Mutations in a nanobody modelled against an Entamoeba nucleoplasmin-like domain-containing protein

Target sequence: MEVENYFEIVPAGNMATVQIVEGFALDFFNIALQPSEDQSNSVKVFMVKDEKPILLCILDEKAGMYQIKTNIEIETGSRVIFQVIGKGTVTFSGITYKTNFDDGACSCEECGMEEADSGEEEISNE

Starting nanobody (VHH): QVQLQESGGGLVQAGGSLRLSCAASGFTVSNEDMGWYRQAPGKEREFVAWIGPDGSTLYADSVKGRFTISRDNAKNTVYLQMNSLKPEDTAVYYCAREVKWDVGYKNYWGQGTQVTVSS

Predicted structure:
Amino acid sequence: MEVENYFEIVPAGNMATVQIVEGFALDFFNIALQPSEDQSNSVKVFMVKDEKPILLCILDEKAGMYQIKTNIEIETGSRVIFQVIGKGTVTFSGITYKTNFDDGACSCEECGMEEADSGEEEISNE
Amino acid sequence: QVQLQESGGGLVQAGGSLRLSCAASGFTVSNEDMGWYRQAPGKEREFVAWIGPDGSTLYADSVKGRFTISRDNAKNTVYLQMNSLKPEDTAVYYCAREVKWDVGYKNYWGQGTQVTVSS
């Protein structure tokens, strides 16, 4: 089993819970806001990990902000929630891949699974 | 686009009834595992009811005999009929689409609808 493309489409007001089984990992490289005809879409995009909402980005059509690049890695055997608040629909894009057996848990700090660049967005309450 | 929208919540006295609706778009509810979950303040989200593509149903023990899950394929809508409501049924109720894949499991949730049962 190799690397596969991963796409998650989450409308505002909805959430997606994703549980990754042991032996697999999930990386995100892009978050995009679907354009609307009247250019009124505006969303705050959260990743909830360990019951803590983490603001990933704000995307806003009137501001011309339709997408961001990300580098977010979700560890094997972990669970995440994607939550979108506002108006519009977002697509998360990335990959899933199998980790090796002797590396069934990446235990080294250099694996770097906890780092993501955040822009200027503030962490908002839930 | 896949979207779930719950409605039908509200305030009801103990012993009363409510019917919740979950309107779906972007997929066909008759082809999916669909469910209802609820979350009371300070508690984890818990399973309530499930309906599969073949029409099989499953209920949490706490709601068996009182709640009924169903769907209307023409309206692409899933329902939860709640009878004999108790104060402990007070919660936000969420419609869920459940998906299994070889990498894991996914649940897609709406924003929820509040049900409050007064004594």

All structures were modelled, so every effect on binding is a prediction rather than a measurement. Residues are numbered sequentially along each chain, without an antibody scheme.

The site centred on the target strand from Met15 to Ile20. The binder's third complementarity-determining region (CDR3) and adjoining framework ran alongside it, with Val103, Tyr105, Asn107 and Trp109 forming backbone hydrogen bonds to target Val21, Gln19, Thr17 and Met15, respectively. Binder side chains also reached target Tyr6, Glu8, Phe24 and Thr96. Each candidate was made from, and compared with, the best binder so far, called the template.

Candidate 1, p.Asp102Ser, removed a CDR3 carboxylate lying near the like charge of target Glu4. The result was a predicted loss, and the binder could not be placed reliably. Relief of repulsion would suggest the opposite, so the contacts did not explain this.

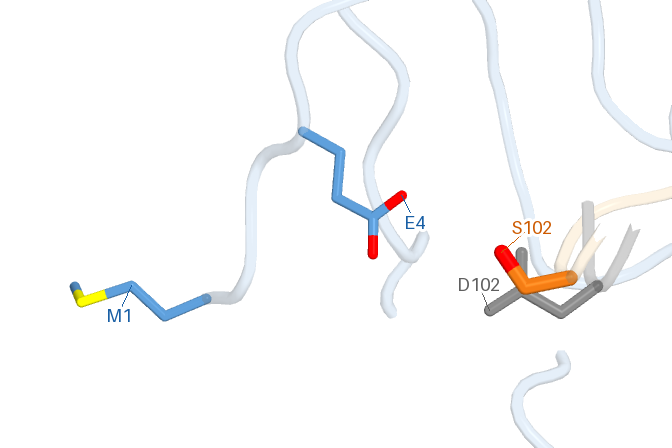
The p.Asp102Ser site, with the old side chain in gray, the new one in orange and target Met1 and Glu4 in blue. Here and below, any dashes link polar atoms that lie close in one sampled model; the text goes by what most predictions agree on, which may be fewer bonds.

Candidate 2, p.Lys106Thr, replaced a CDR3 lysine that formed a salt bridge with target Glu8 and rested against target Val18. Predicted affinity was much higher, and this became the template. Thr106 hydrogen-bonded to target Tyr6 and Glu8 and packed against the latter, while binder Trp101 gained a hydrogen bond to the same tyrosine. Binder Glu44 and Asp102 no longer lay close to target Glu51 and Glu4. A short, strand-favoring residue with a hydroxyl probably fitted here better than a long, flexible cation.

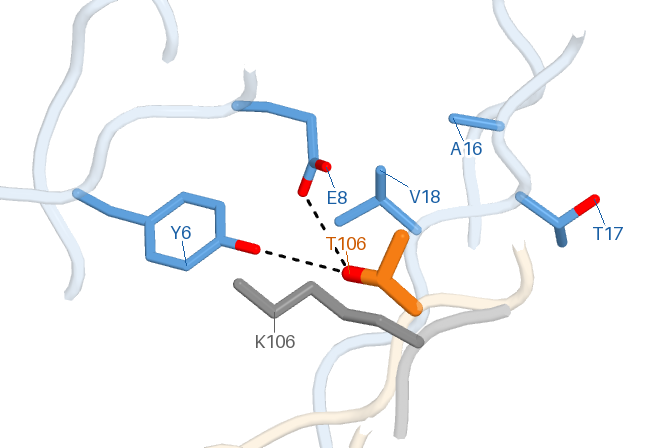
The p.Lys106Thr site with target Tyr6, Glu8 and Ala16 to Val18.

Candidate 3, p.Asn107Val, altered a CDR3 residue that paired with target Thr17 through its backbone. It came out ahead in the prediction and was carried forward. Valine kept that bond and added no contact, so the benefit may have come from the preference of its β-branched side chain for an extended backbone.

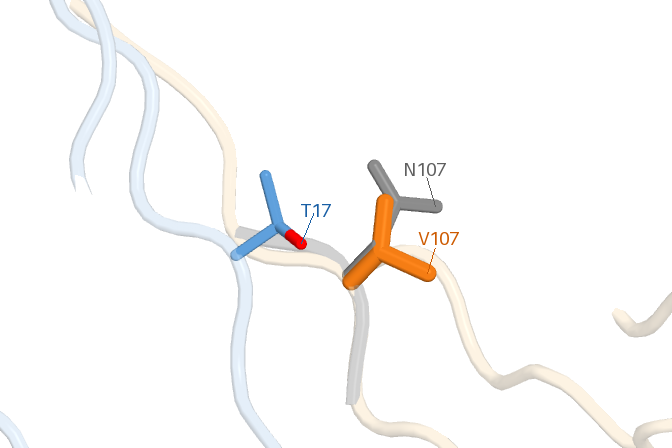
The p.Asn107Val site beside target Thr17.

Candidate 4, p.Tyr108Lys, exchanged a CDR3 tyrosine that hydrogen-bonded to target Glu8 and lay against target Glu8 and Ala16. It was a much poorer predicted binder. Lysine formed a salt bridge with target Glu8, bonded to the backbone of target Ile9 and still touched target Ala16. The binder shifted, and its Trp109 gained a backbone hydrogen bond to target Asn14. The new polar contacts apparently could not replace the broad surface of the ring.

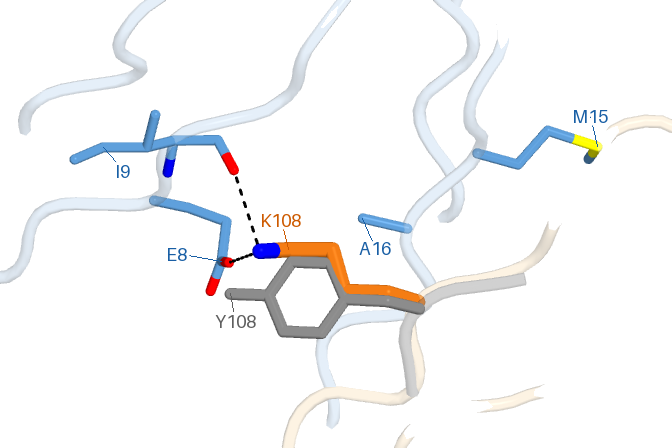
The p.Tyr108Lys site with target Glu8, Ile9, Met15 and Ala16.

Candidate 5, p.Trp101Val, changed the CDR3 tryptophan that covered target Tyr6, Ile20 and Thr96 and hydrogen-bonded to that tyrosine. A large predicted loss followed, with no dependable binding arrangement. Valine was probably too small to span this patch, and its side chain cannot donate a hydrogen bond.

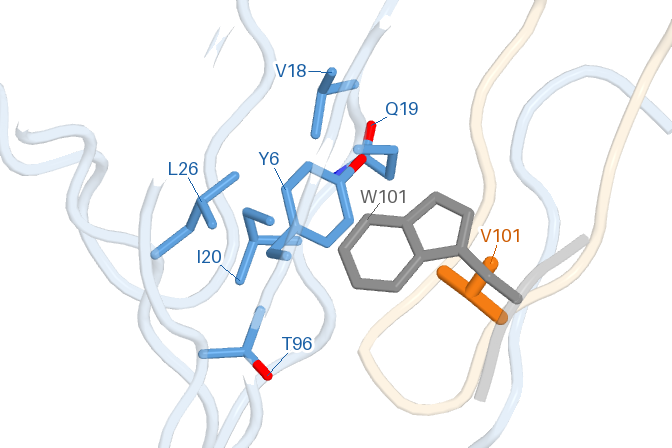
The p.Trp101Val site, with target residues including Tyr6, Ile20, Leu26 and Thr96.

Candidate 6, p.Trp101Ile, put isoleucine in place of the same indole over target Tyr6, Ile20 and Thr96. It came out far behind in the prediction, and its placement was uncertain. Hydrophobicity alone seemed insufficient without the flat shape or hydrogen bond of tryptophan.

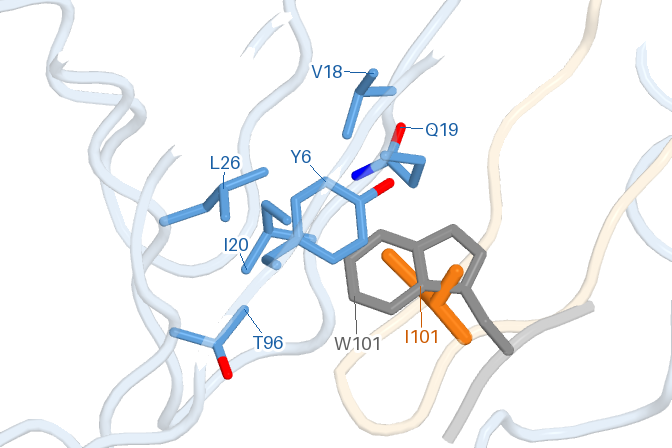
The p.Trp101Ile site, with target residues including Tyr6, Ile20, Leu26 and Thr96.

Candidate 7 carried p.Gly104His + p.Tyr108Pro in CDR3. The glycine had only grazed target Gln19, Ile20 and Val21, whereas the tyrosine engaged target Glu8 and Ala16. The pair was far inferior by the score and gave no reliable complex. Histidine may have crowded the loop, and proline may have distorted the paired strand, but their effects could not be separated.

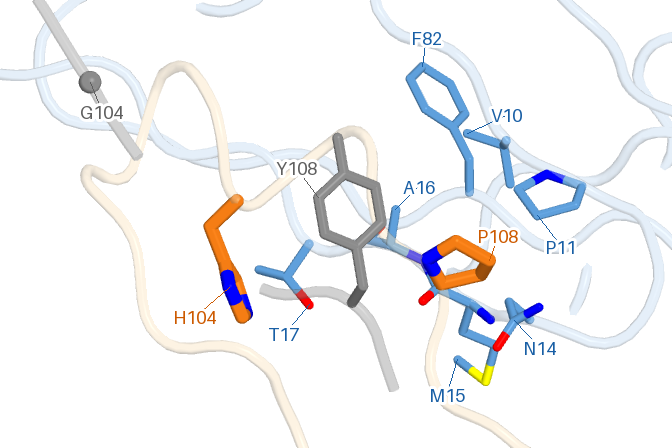
The p.Gly104His + p.Tyr108Pro variant laid onto the template's pose, with target residues including Pro11, Met15, Ala16 and Thr17.

Candidate 8, p.Gly104Arg, changed only the glycine that skirted target Gln19 to Val21. Predicted affinity was much lower, and the model found no convincing position for the binder. Although it made little contact, glycine may have been needed for its small size or for backbone angles that other residues resist.

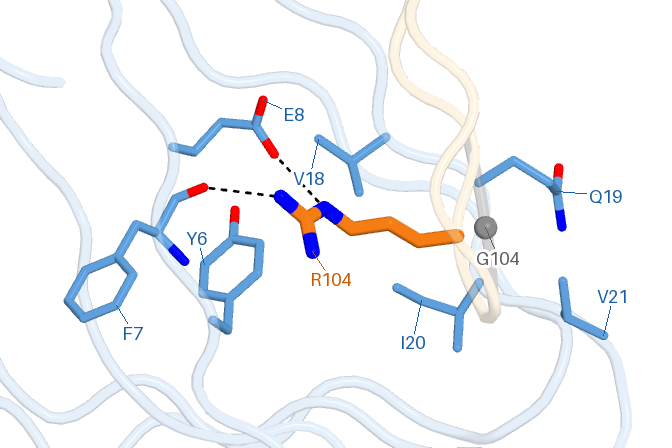
The p.Gly104Arg site with target Tyr6 to Glu8 and Val18 to Val21.

Candidate 9, p.Asn31Asp + p.Ser56Arg, altered CDR1 and CDR2 residues that had no persistent contact with the target. It gave a predicted gain, and both mutations entered the template. Neither new residue engaged the target steadily, although binder Trp101 now packed against target Leu26. The effect was presumably indirect and could not be assigned to either mutation.

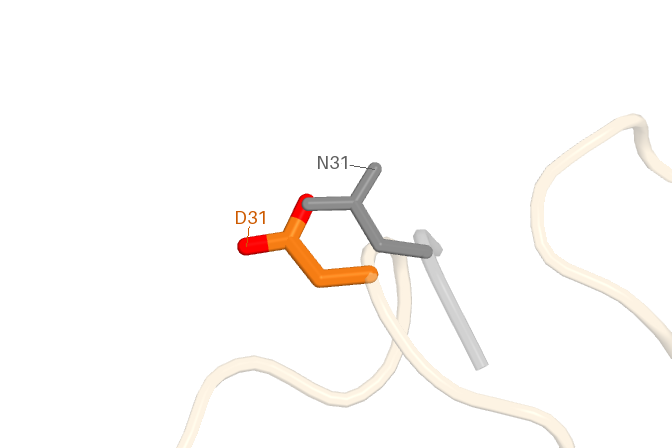
The p.Asn31Asp site, with no target residue near enough to be drawn.

Candidate 10 applied p.Tyr108Lys to the updated template, where the tyrosine touched target Ala16 and hydrogen-bonded to target Glu8 and the backbone of target Ile9. The predicted loss was large. Lysine retained all of these partners and formed a salt bridge with the glutamate, but binder Trp101 lost its contact with target Leu26. As at binder position 106, pairing charges seemed to matter less than side-chain fit.

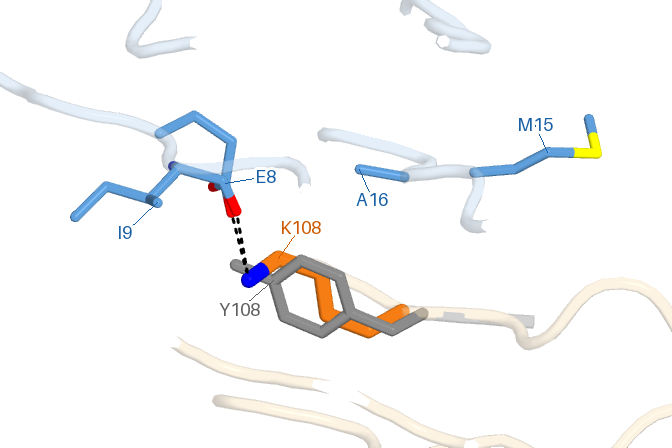
The p.Tyr108Lys site with target Glu8, Ile9, Met15 and Ala16.

Candidate 11, p.Val107Gln, replaced the valine whose backbone paired with target Thr17. It was far inferior by the score, although the backbone bond survived. Valine had now outranked both amide side chains, consistent with a role in holding the strand's shape, but the contacts did not account for the size of the drop.

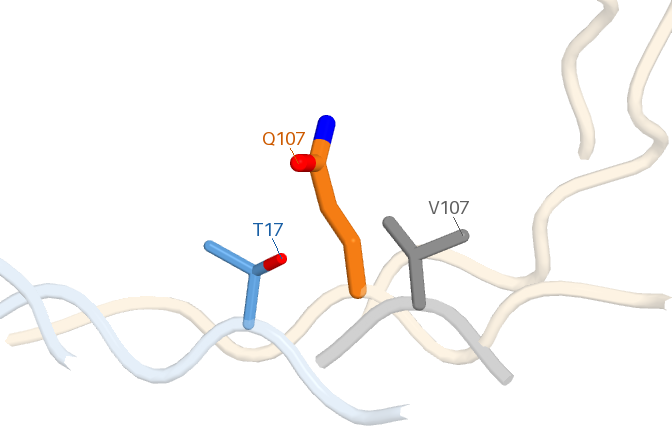
The p.Val107Gln site beside target Thr17.

Candidate 12, p.Gly104Met, added a flexible, uncharged side chain where glycine lightly brushed target Gln19 to Val21. It fell far behind in the prediction and could not be positioned with confidence. Because methionine and arginine fared alike, bulk or backbone geometry was a likelier cause than charge.

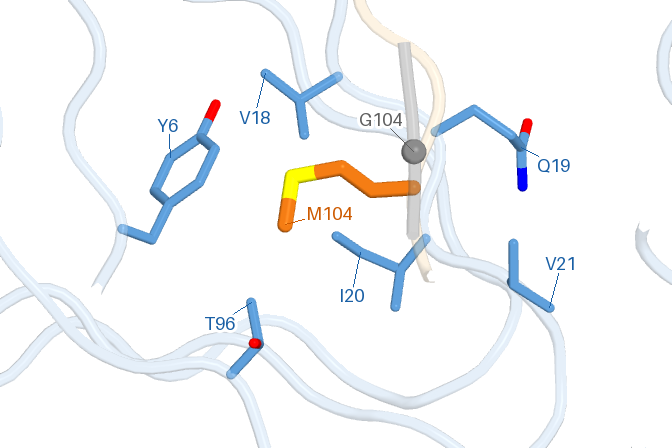
The p.Gly104Met site with target Tyr6, Val18 to Val21 and Thr96.

Candidate 13, p.Trp101Ala, removed the indole that hydrogen-bonded to target Tyr6 and by now covered target Tyr6, Ile20, Leu26 and Thr96. This was a much poorer predicted binder, with no well-defined complex. A methyl group presumably left the patch uncovered, in keeping with the valine and isoleucine results.

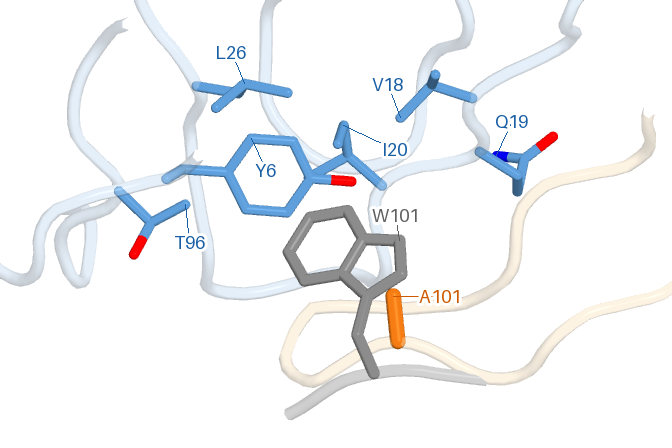
The p.Trp101Ala site, with target residues including Tyr6, Ile20, Leu26 and Thr96.

Candidate 14 combined p.Val103Tyr + p.Tyr105Thr in CDR3. Besides their backbone bonds, the valine had nestled against target Ile20, Phe24 and Thr96, and the tyrosine had lain on target Gln19. Predicted affinity was much lower. Both backbone bonds remained, but Tyr103 traded target Ile20 for target Tyr6, and Thr105 did not pack against target Gln19. Binder Trp101 lost its hydrogen bond to target Tyr6 and its contact with target Leu26, binder Thr106 stopped packing against target Glu8, and binder Glu44 approached target Glu51. The larger residue at 103 may have disturbed its neighbours, although loss of the ring at 105 could also have been responsible.

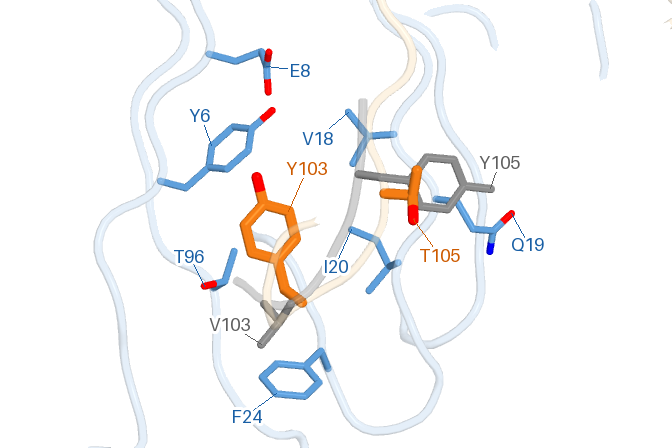
The p.Val103Tyr + p.Tyr105Thr sites, with target residues including Tyr6, Gln19, Ile20 and Phe24.

Candidate 15, p.Tyr105Arg + p.Tyr108Lys, substituted cations for the tyrosine on target Gln19 and the tyrosine contacting target Glu8, Ile9 and Ala16. The outcome was a large predicted loss, with no trustworthy placement. Lys108 had been unfavorable by itself, so the contribution of Arg105 remained unknown.

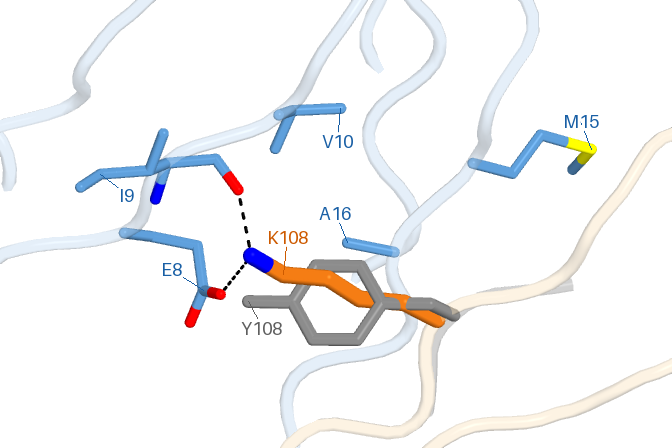
The p.Tyr108Lys site with target Glu8 to Val10, Met15 and Ala16.

Candidate 16, p.Val107Asn + p.Tyr108Ile, restored the starting residue opposite target Thr17 and replaced the tyrosine at target Glu8, Ile9 and Ala16. It came out far behind in the prediction, and its binding mode was unresolved. Asparagine reversed an earlier predicted gain, and isoleucine lacks the ring and hydroxyl of tyrosine, so both may have contributed.

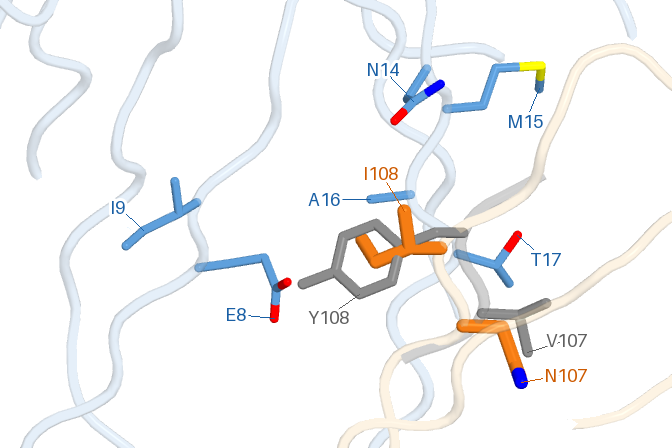
The p.Val107Asn + p.Tyr108Ile sites with target Glu8, Ile9 and Asn14 to Thr17.

The best design overall was candidate 9, which carried p.Asn31Asp + p.Ser56Arg + p.Lys106Thr + p.Asn107Val. It was a far better predicted binder than the starting nanobody, and its interface was modelled with confidence.

Final sequence: QVQLQESGGGLVQAGGSLRLSCAASGFTVSDEDMGWYRQAPGKEREFVAWIGPDGRTLYADSVKGRFTISRDNAKNTVYLQMNSLKPEDTAVYYCAREVKWDVGYTVYWGQGTQVTVSS

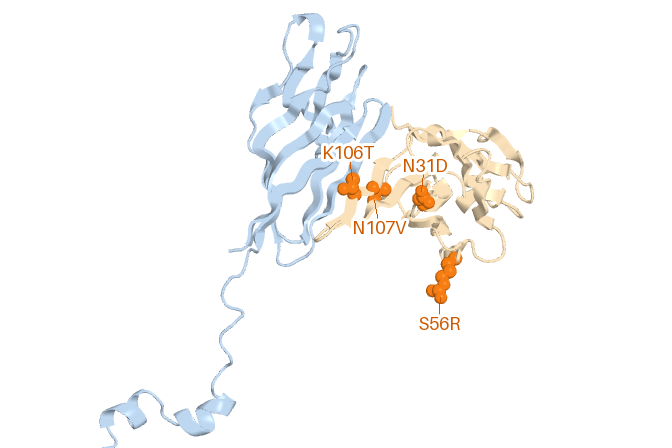
The final complex, with the target in pale blue, the binder in pale orange and side chains that differ from the start as orange spheres.

For this target, the predictions favored a binder that paired along the exposed strand through the backbones of Val103, Tyr105, Val107 and Trp109, with binder Gln111 bonding to the backbone of target Gly13. They favored tryptophan at binder position 101 over target Tyr6, Ile20, Leu26 and Thr96, glycine at 104 and a strand-forming valine at 107. Beside target Glu8, they preferred neutral hydroxyl-bearing residues, threonine at 106 and tyrosine at 108. Support for binder Val103 and Tyr105, and for Asp31 and Arg56 outside the interface, came only from paired mutations. The predictions argued against smaller aliphatic residues at 101, serine in place of Asp102, bulky side chains at 104, amides at 107 and lysine at 106 or 108, even where it formed a salt bridge.